Mutations at the Interface: A Nanobody Against a CheW-like Domain

The target is a CheW-like domain-containing protein from Campylobacterales: MSIIESNQLLTFKLGNETYGIQISKVREILTYPTVTPIPDASRWVKGVINLRGEVAPVIDLRVRFNINNDPVYTNRTIIIAVKTQDARMIGLVVDEVSDMENAELDRLYPAPDMGTSIAPEYLKGLFKKEDKMIVILDIDRILDKEEMQKLSRQSPETTHVLSASA
The binder is a nanobody, numbered sequentially along the chain shown, and its starting sequence is: QVQLVESGGGLVQAGGSLRLSCAASRSLSHMFTMGWYRQAPGKQRELVADIRIAGYPYYADSVKGRFTIARDNAKNTAYLQMNSLKPEDTAVYYCNAHDISRGGEYLWGQGTQVTVSS

The two are predicted to dock like this:
Amino acid sequence: MSIIESNQLLTFKLGNETYGIQISKVREILTYPTVTPIPDASRWVKGVINLRGEVAPVIDLRVRFNINNDPVYTNRTIIIAVKTQDARMIGLVVDEVSDMENAELDRLYPAPDMGTSIAPEYLKGLFKKEDKMIVILDIDRILDKEEMQKLSRQSPETTHVLSASA
Amino acid sequence: QVQLVESGGGLVQAGGSLRLSCAASRSLSHMFTMGWYRQAPGKQRELVADIRIAGYPYYADSVKGRFTIARDNAKNTAYLQMNSLKPEDTAVYYCNAHDISRGGEYLWGQGTQVTVSS
Repeated sequence: MSIIESNQLLTFKLGNETYGIQISKVREILTYPTVTPIPDASRWVKGVINLRGEVAPVIDLRVRFNINNDPVYTNRTIIIAVKTQDARMIGLVVDEVSDMENAELDRLYPAPDMGTSIAPEYLKGLFKKEDKMIVILDIDRILDKEEMQKLSRQSPETTHVLSASA
Repeated sequence: QVQLVESGGGLVQAGGSLRLSCAASRSLSHMFTMGWYRQAPGKQRELVADIRIAGYPYYADSVKGRFTIARDNAKNTAYLQMNSLKPEDTAVYYCNAHDISRGGEYLWGQGTQVTVSS
């Protein structure tokens, strides 16, 4: 009977567009901490952080999707930590977090090839509410399996790799 | 301005139980995380337990297996069931919430005293 609660979205901004992720996939919302860089990583991989004992790569969605290729990182910068269906944690850098919205995810509009900054293959669809549109991001598609595996090896299973620096 | 209201504290014998509640004062606020910290005399404030809006409770090692946190998302209310209480659980318990509707503010209650007598 709580089907509406399972359909809640966390909404956030990338540029001028509003995006959403299913709240059930969200584990943390935090200000940008000191991030440990990963050598030879793509420009949109900012490094790793430790989230309550779990090491997670940090992905800047603004850079990943060419929305802002040179963003500034401050103590007000927001990371949304999400858990993928493969049970891996990743941190997503966004412009700002907005609110939580109830959505009927089984009644999404198809993502068109036009009208959004992010290509449809990375989206679950669109949700319209009143006079605004929320673009539903598919976190399981923003990194393919090879990219996820590579980042997991570079953020090794060792528990000390970043906090120990020693 | 959103306020957190704690209730349920008090005096209890060792081995007893208490249930704390923490409610946000306005239904328009959205609390991603709700939970409790505690501070005993002469000690620093420490996290006891918290829970995210989608679930996923976290417990400090000192309370695992004895305390259970839950939340009613429709009412922005969190509950801490404290069982098998020990004298070292004596502290002021502070409700804490992460309100994401205003850029990610952290909110604190005024605290409720829990005293466990031996």
Every verdict on binding below is computed, read from how a structure prediction model judged the modelled interface, and neither the structures nor the outcomes have been measured.

1. Good or bad for binding: Y58E? The binder's Y58, in CDR2, packs against the target's R52, and the mutation puts an acid there instead. Bad: binding is predicted to be worse, so the starting design remains the running best. The model gives no trustworthy placement for E58, so its new contacts are unknown. The likely cost is the tyrosine's broad aromatic surface, which a small acid can't replace even opposite an arginine.

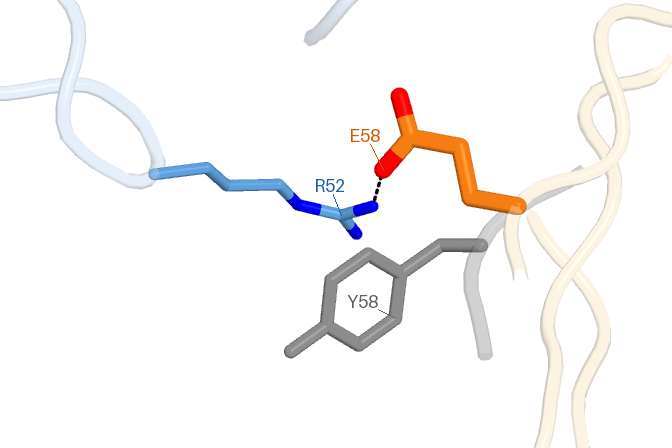
Close-up of Y58E with the target's R52; the old side chain is gray, the new one orange and the target's residue blue. Each close-up shows one of several predicted models, with close polar atoms joined by dashes; a bond that most other predictions lack is treated as absent in the text.

2. Does combining R52L with Y58E strengthen how the binder holds onto the target? The binder's R52, in CDR2, hydrogen-bonds to the backbone of the target's R27 and forms a salt bridge with E28, though it also sits near the target's own R52, a like charge. Y58 packs on that same target R52. No, binding is predicted to get weaker, and the running best is unchanged. Neither new side chain is placed reliably. Leucine can't form a salt bridge with E28, which may contribute, but the pair doesn't show how much each mutation costs.

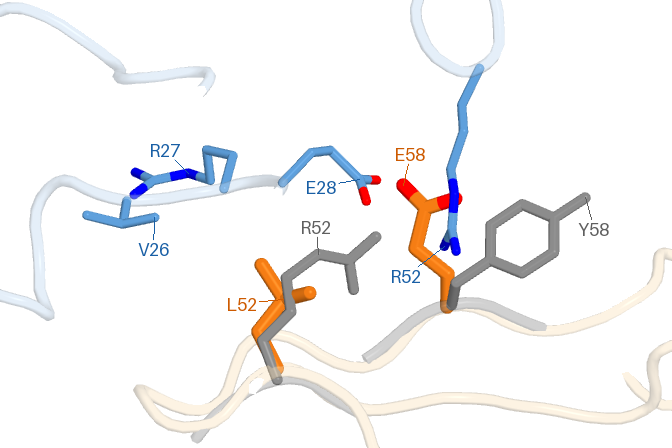
Close-up of R52L and Y58E, with the variant laid onto the earlier design's pose, near the target's V26, R27, E28 and R52.

3. Claim: the I53V variant is a better binder than the running best. Agree or disagree? The binder's I53, in CDR2, packs on the target's I23 and M100. Agree, it is predicted to bind better, and it becomes the running best. V53 still packs on I23 and M100, while the binder's Y56 loses its hydrogen bond to the target's R27. The contacts therefore don't explain the gain. What they do show is that a slightly smaller hydrophobic side chain still serves this greasy spot.

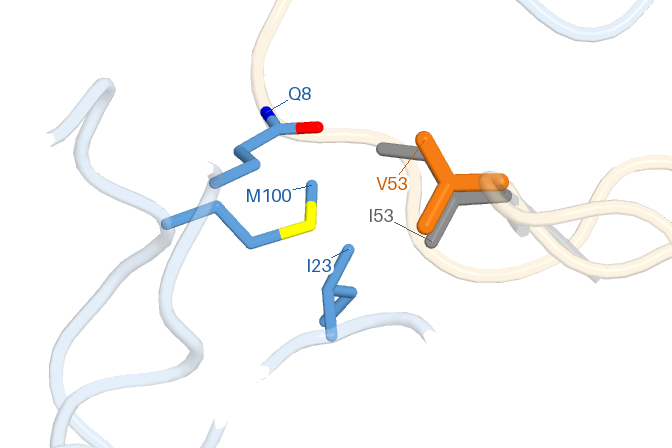
Close-up of I53V with the target's Q8, I23 and M100.

4. Good or bad for binding: Y58L together with I100F? Y58 packs on the target's R52. I100, in CDR3, packs on the target's V97, D99 and M100. Bad, and by a wide margin: the predicted binding falls far below that of the running best, which stays in place. No reliable pose emerges for either new residue. Phenylalanine may be too bulky for the space isoleucine fills, but Y58L changes at the same time, so the blame can't be divided.

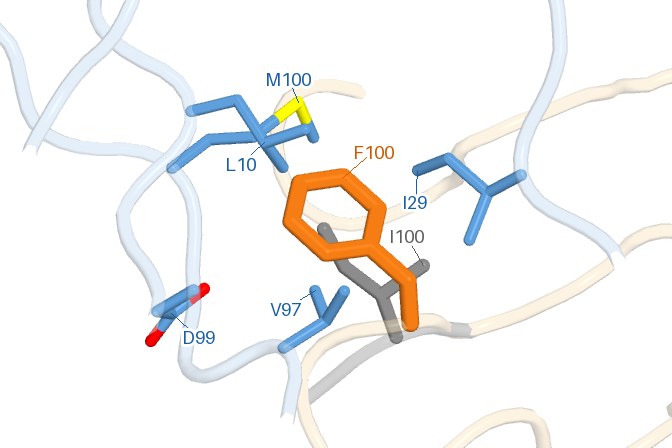
Close-up of I100F, with the variant laid onto the earlier design's pose, near the target's L10, I29, V97, D99 and M100.

5. Does pairing A54L with S101Y strengthen how the binder holds onto the target? A54, in CDR2, packs on the target's I23, and S101, in CDR3, only grazes the target's S98 and D99. No, binding is predicted to get much weaker, and the running best is kept. The model can't settle where L54 or Y101 goes. Both side chains are considerably larger than the ones they replace, so crowding is a plausible cause, though the pair doesn't reveal which one does the harm.

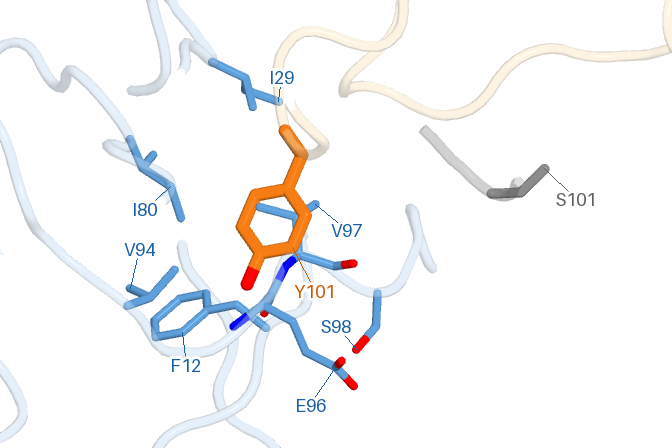
Close-up of S101Y, with the variant laid onto the earlier design's pose, near the target's F12, I29, I80, V94, E96, V97 and S98.

6. Claim: the variant carrying M31I and E105H is a better binder than the running best. Agree or disagree? M31, in CDR1, has only a light touch on the target's M100, and E105, in CDR3, has no lasting contact with the target. Agree, it is predicted to bind better, and both mutations are carried forward. Yet I31 touches M100 just as lightly, and H105 still has no lasting contact. The contacts leave the gain unexplained, and it can't be assigned to either mutation.

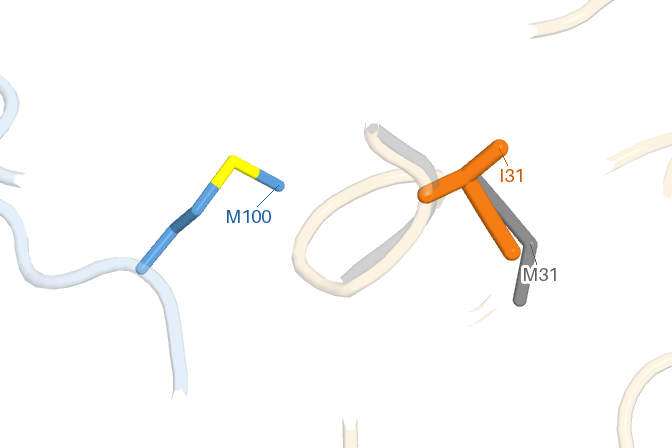
Close-up of M31I with the target's M100.

7. Good or bad for binding: D99R in the binder? This D99, in CDR3, is not the target's D99, and it has no lasting contact with the target. Good: binding is predicted to improve, and R99 joins the running best. R99 makes no lasting contact either. The differences lie nearby: the backbones of the binder's R102 and G103 now hydrogen-bond with the backbone of the target's S98, and A54 packs on S24 rather than I23. Those backbone bonds may account for some of the gain, an indirect effect at most.

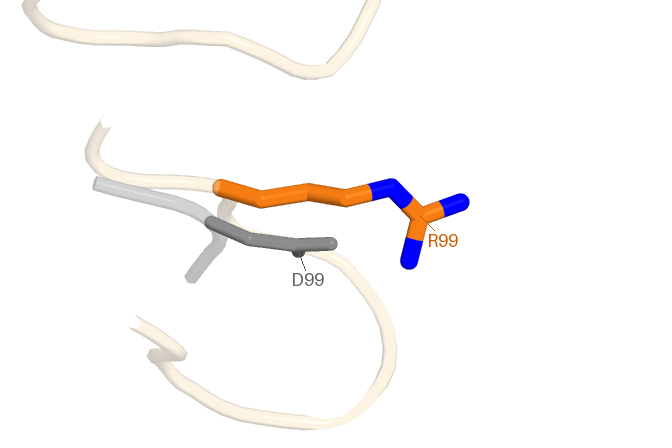
Close-up of D99R in the binder, with no target residue close enough to be drawn.

8. Does combining R52T with S101R strengthen how the binder holds onto the target? The binder's R52 hydrogen-bonds to the backbone of R27, packs on R27 and forms a salt bridge with E28, with the target's R52 as a like charge close by. S101 barely reaches S98 and D99. Yes, binding is predicted to strengthen, and both mutations are kept. T52 retains only the packing on R27, while R101 forms a salt bridge with the target's D99, near the like-charged K129. The backbone of R102 also gains a hydrogen bond to D99. H30 swaps its hydrogen bond to D99 for packing on M100, and F32 no longer packs on R27. The new salt bridge may help offset the lost one, but the two mutations arrive together.

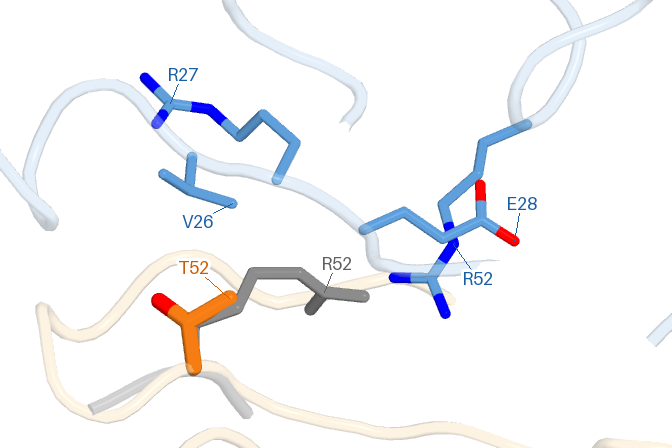
Close-up of R52T with the target's V26, R27, E28 and R52.

9. Claim: the R101Y variant is a better binder than the running best. Agree or disagree? R101 holds its salt bridge with the target's D99 and sits near K129. Disagree; it is predicted to be about equal, and R101 stays. Y101 only skims S98 and D99. The salt bridge therefore seems to add little overall, perhaps because K129 repels the arginine.

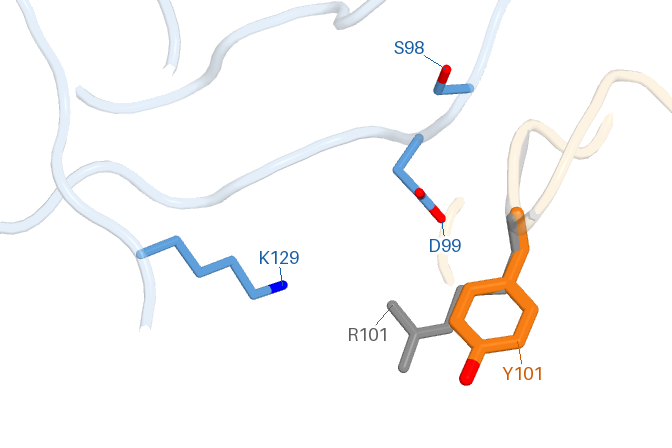
Close-up of R101Y with the target's S98, D99 and K129.

10. Good or bad for binding: Y56W? Y56, in CDR2, packs on the target's R27. Neither good nor bad: predicted binding is about the same, and Y56 is retained. W56 also packs on R27 and adds a hydrogen bond to the backbone of S24. Both residues are large and aromatic, which probably explains why they are interchangeable here; the extra bond brings no visible benefit.

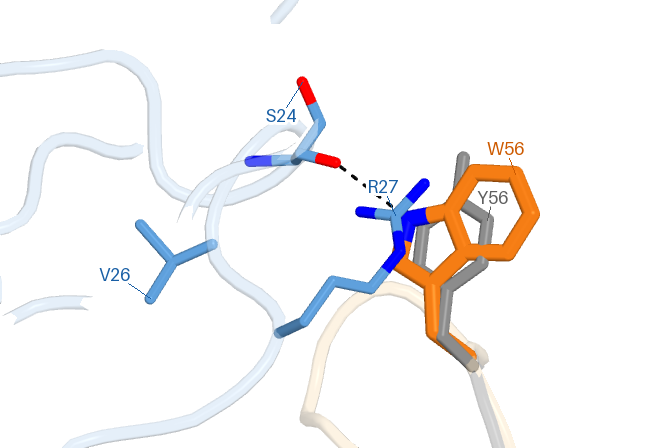
Close-up of Y56W with the target's S24, V26 and R27.

11. Does pairing V53K with R102H strengthen how the binder holds onto the target? V53 packs on I23 and M100. R102, in CDR3, uses its backbone to hydrogen-bond with the backbone of S98 and with D99. No, binding is predicted to get weaker, and the running best stands. K53 gains a hydrogen bond to the target's Q8 and still packs on M100, but leaves I23. H102 keeps the bond with S98 and loses the one to D99. A charged lysine probably suits this hydrophobic spot poorly, though R102H may share the cost.

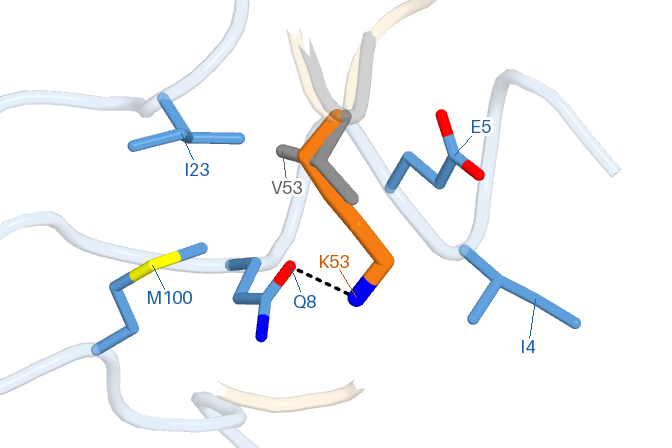
Close-up of V53K with the target's I4, E5, Q8, I23 and M100.

12. Claim: the variant with Y56T and Y58R is a better binder than the running best. Agree or disagree? Y56 packs on R27, and Y58 packs on the target's R52. Disagree; it is predicted to bind far worse, and both tyrosines stay. T56 still packs on R27. R58 packs on E28 and R52 and forms a salt bridge with E28, but its charge matches that of R52. Meanwhile the binder's D50 loses its salt bridge with R52, and T52 loses its packing on R27. The new positive charge may disturb the D50 pairing, although Y56T could also contribute.

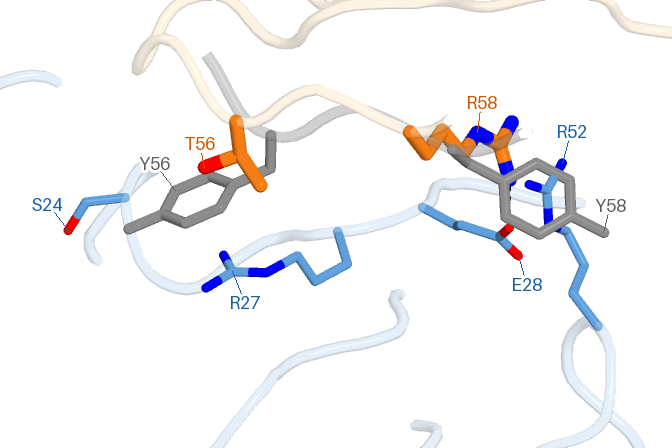
Close-up of Y58R and Y56T with the target's S24, R27, E28 and R52.

13. Good or bad for binding: I100G together with G103V? I100 packs on L10, I29, V97, D99 and M100, and its backbone hydrogen-bonds with that of M100. The backbone of G103 bonds with that of S98. Bad, and severely so: predicted binding drops far below the running best, which is unchanged. The whole pose shifts. G100 scarcely meets I29, while V103 packs on I29, L30 and I78. Glycine has no side chain to fill the space isoleucine occupied, a likely cause, but the role of G103V can't be separated.

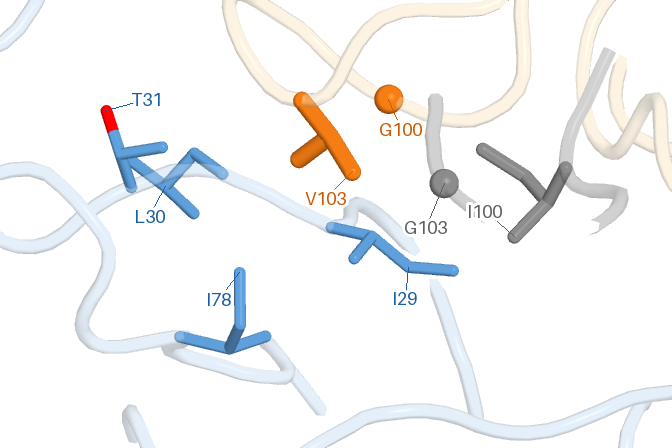
Close-up of I100G and G103V, with the old binder laid onto the new pose, near the target's I29, L30, T31 and I78.

14. Does Y106W strengthen how the binder holds onto the target? Y106, in CDR3, makes only slight contact with I29. No, binding is predicted to stay roughly where it was, and Y106 is kept. W106 has no lasting contact with the target. Since so little was there to lose, a neutral result is unsurprising.

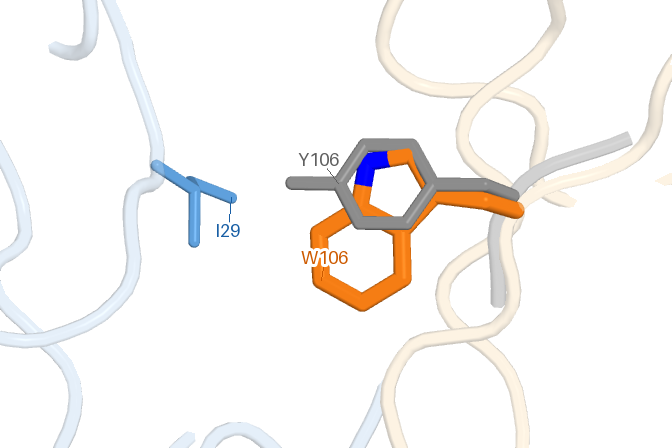
Close-up of Y106W with the target's I29.

15. Claim: the G104S variant is a better binder than the running best. Agree or disagree? G104, in CDR3, lightly touches V97. Disagree; it is predicted to be about equal, and G104 remains. S104 touches V97 just as lightly, so a small polar side chain appears to change little here.

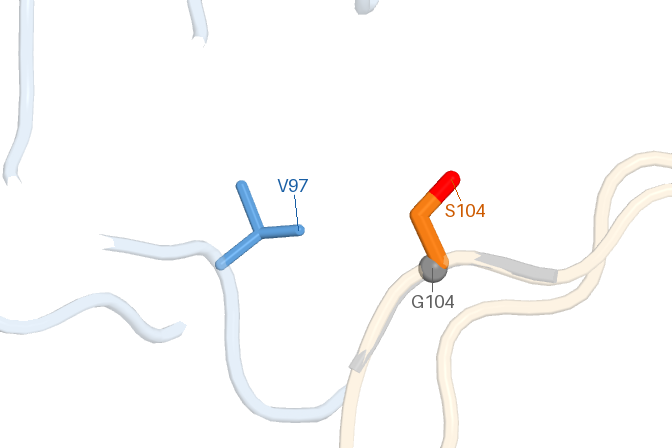
Close-up of G104S with the target's V97.

The overall best is therefore the variant from paragraph 8, which carries M31I, R52T, I53V, D99R, S101R and E105H and is predicted to bind far better than the starting design: QVQLVESGGGLVQAGGSLRLSCAASRSLSHIFTMGWYRQAPGKQRELVADITVAGYPYYADSVKGRFTIARDNAKNTAYLQMNSLKPEDTAVYYCNAHRIRRGGHYLWGQGTQVTVSS

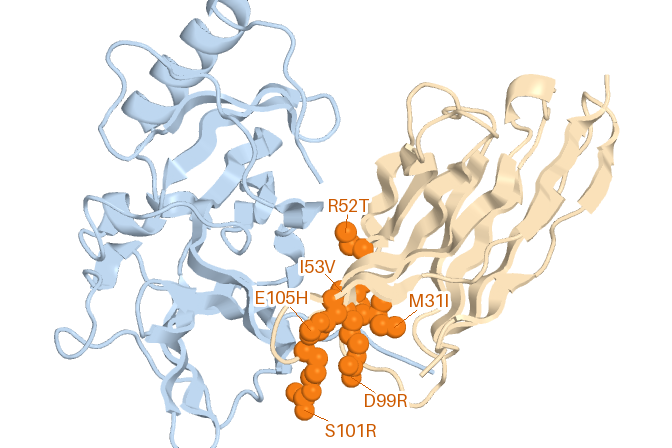
The whole final complex, with the target in pale blue, the binder in pale orange, and the side chains that differ from the start as orange spheres.

What does this target want from a binder? The predictions favor a hydrophobic core. I100 sits among L10, I29, V97 and M100, and both replacements, one larger and one with no side chain, come out far worse, though each had a partner mutation. Position 53 favors a modest hydrophobic residue against I23 and M100: valine does better than isoleucine, while lysine appears in a losing pair. F32 and H98 also pack on I29, but neither was varied.

Around the target's charged R27, E28 and R52, the predictions favor keeping Y58. Glutamate alone weakens binding there, and leucine and arginine appear only in losing pairs. Position 56 accepts either large aromatic, while threonine is doubtful. D50 pairs with the target's R52, so extra positive charge nearby looks risky. Position 52 can do without its arginine in the best design, but leucine there remains unresolved.

In CDR3, the backbones of R102 and G103 line up with S98, and changes there are best made cautiously. Position 101 tolerates arginine or tyrosine in the best design, which makes A54L a suspect, not a proven culprit, in the earlier losing pair. Positions 104 and 106 seem forgiving. The gains involving positions 31, 99 and 105 come without lasting new contacts of their own, so they offer no clear rule about side chains.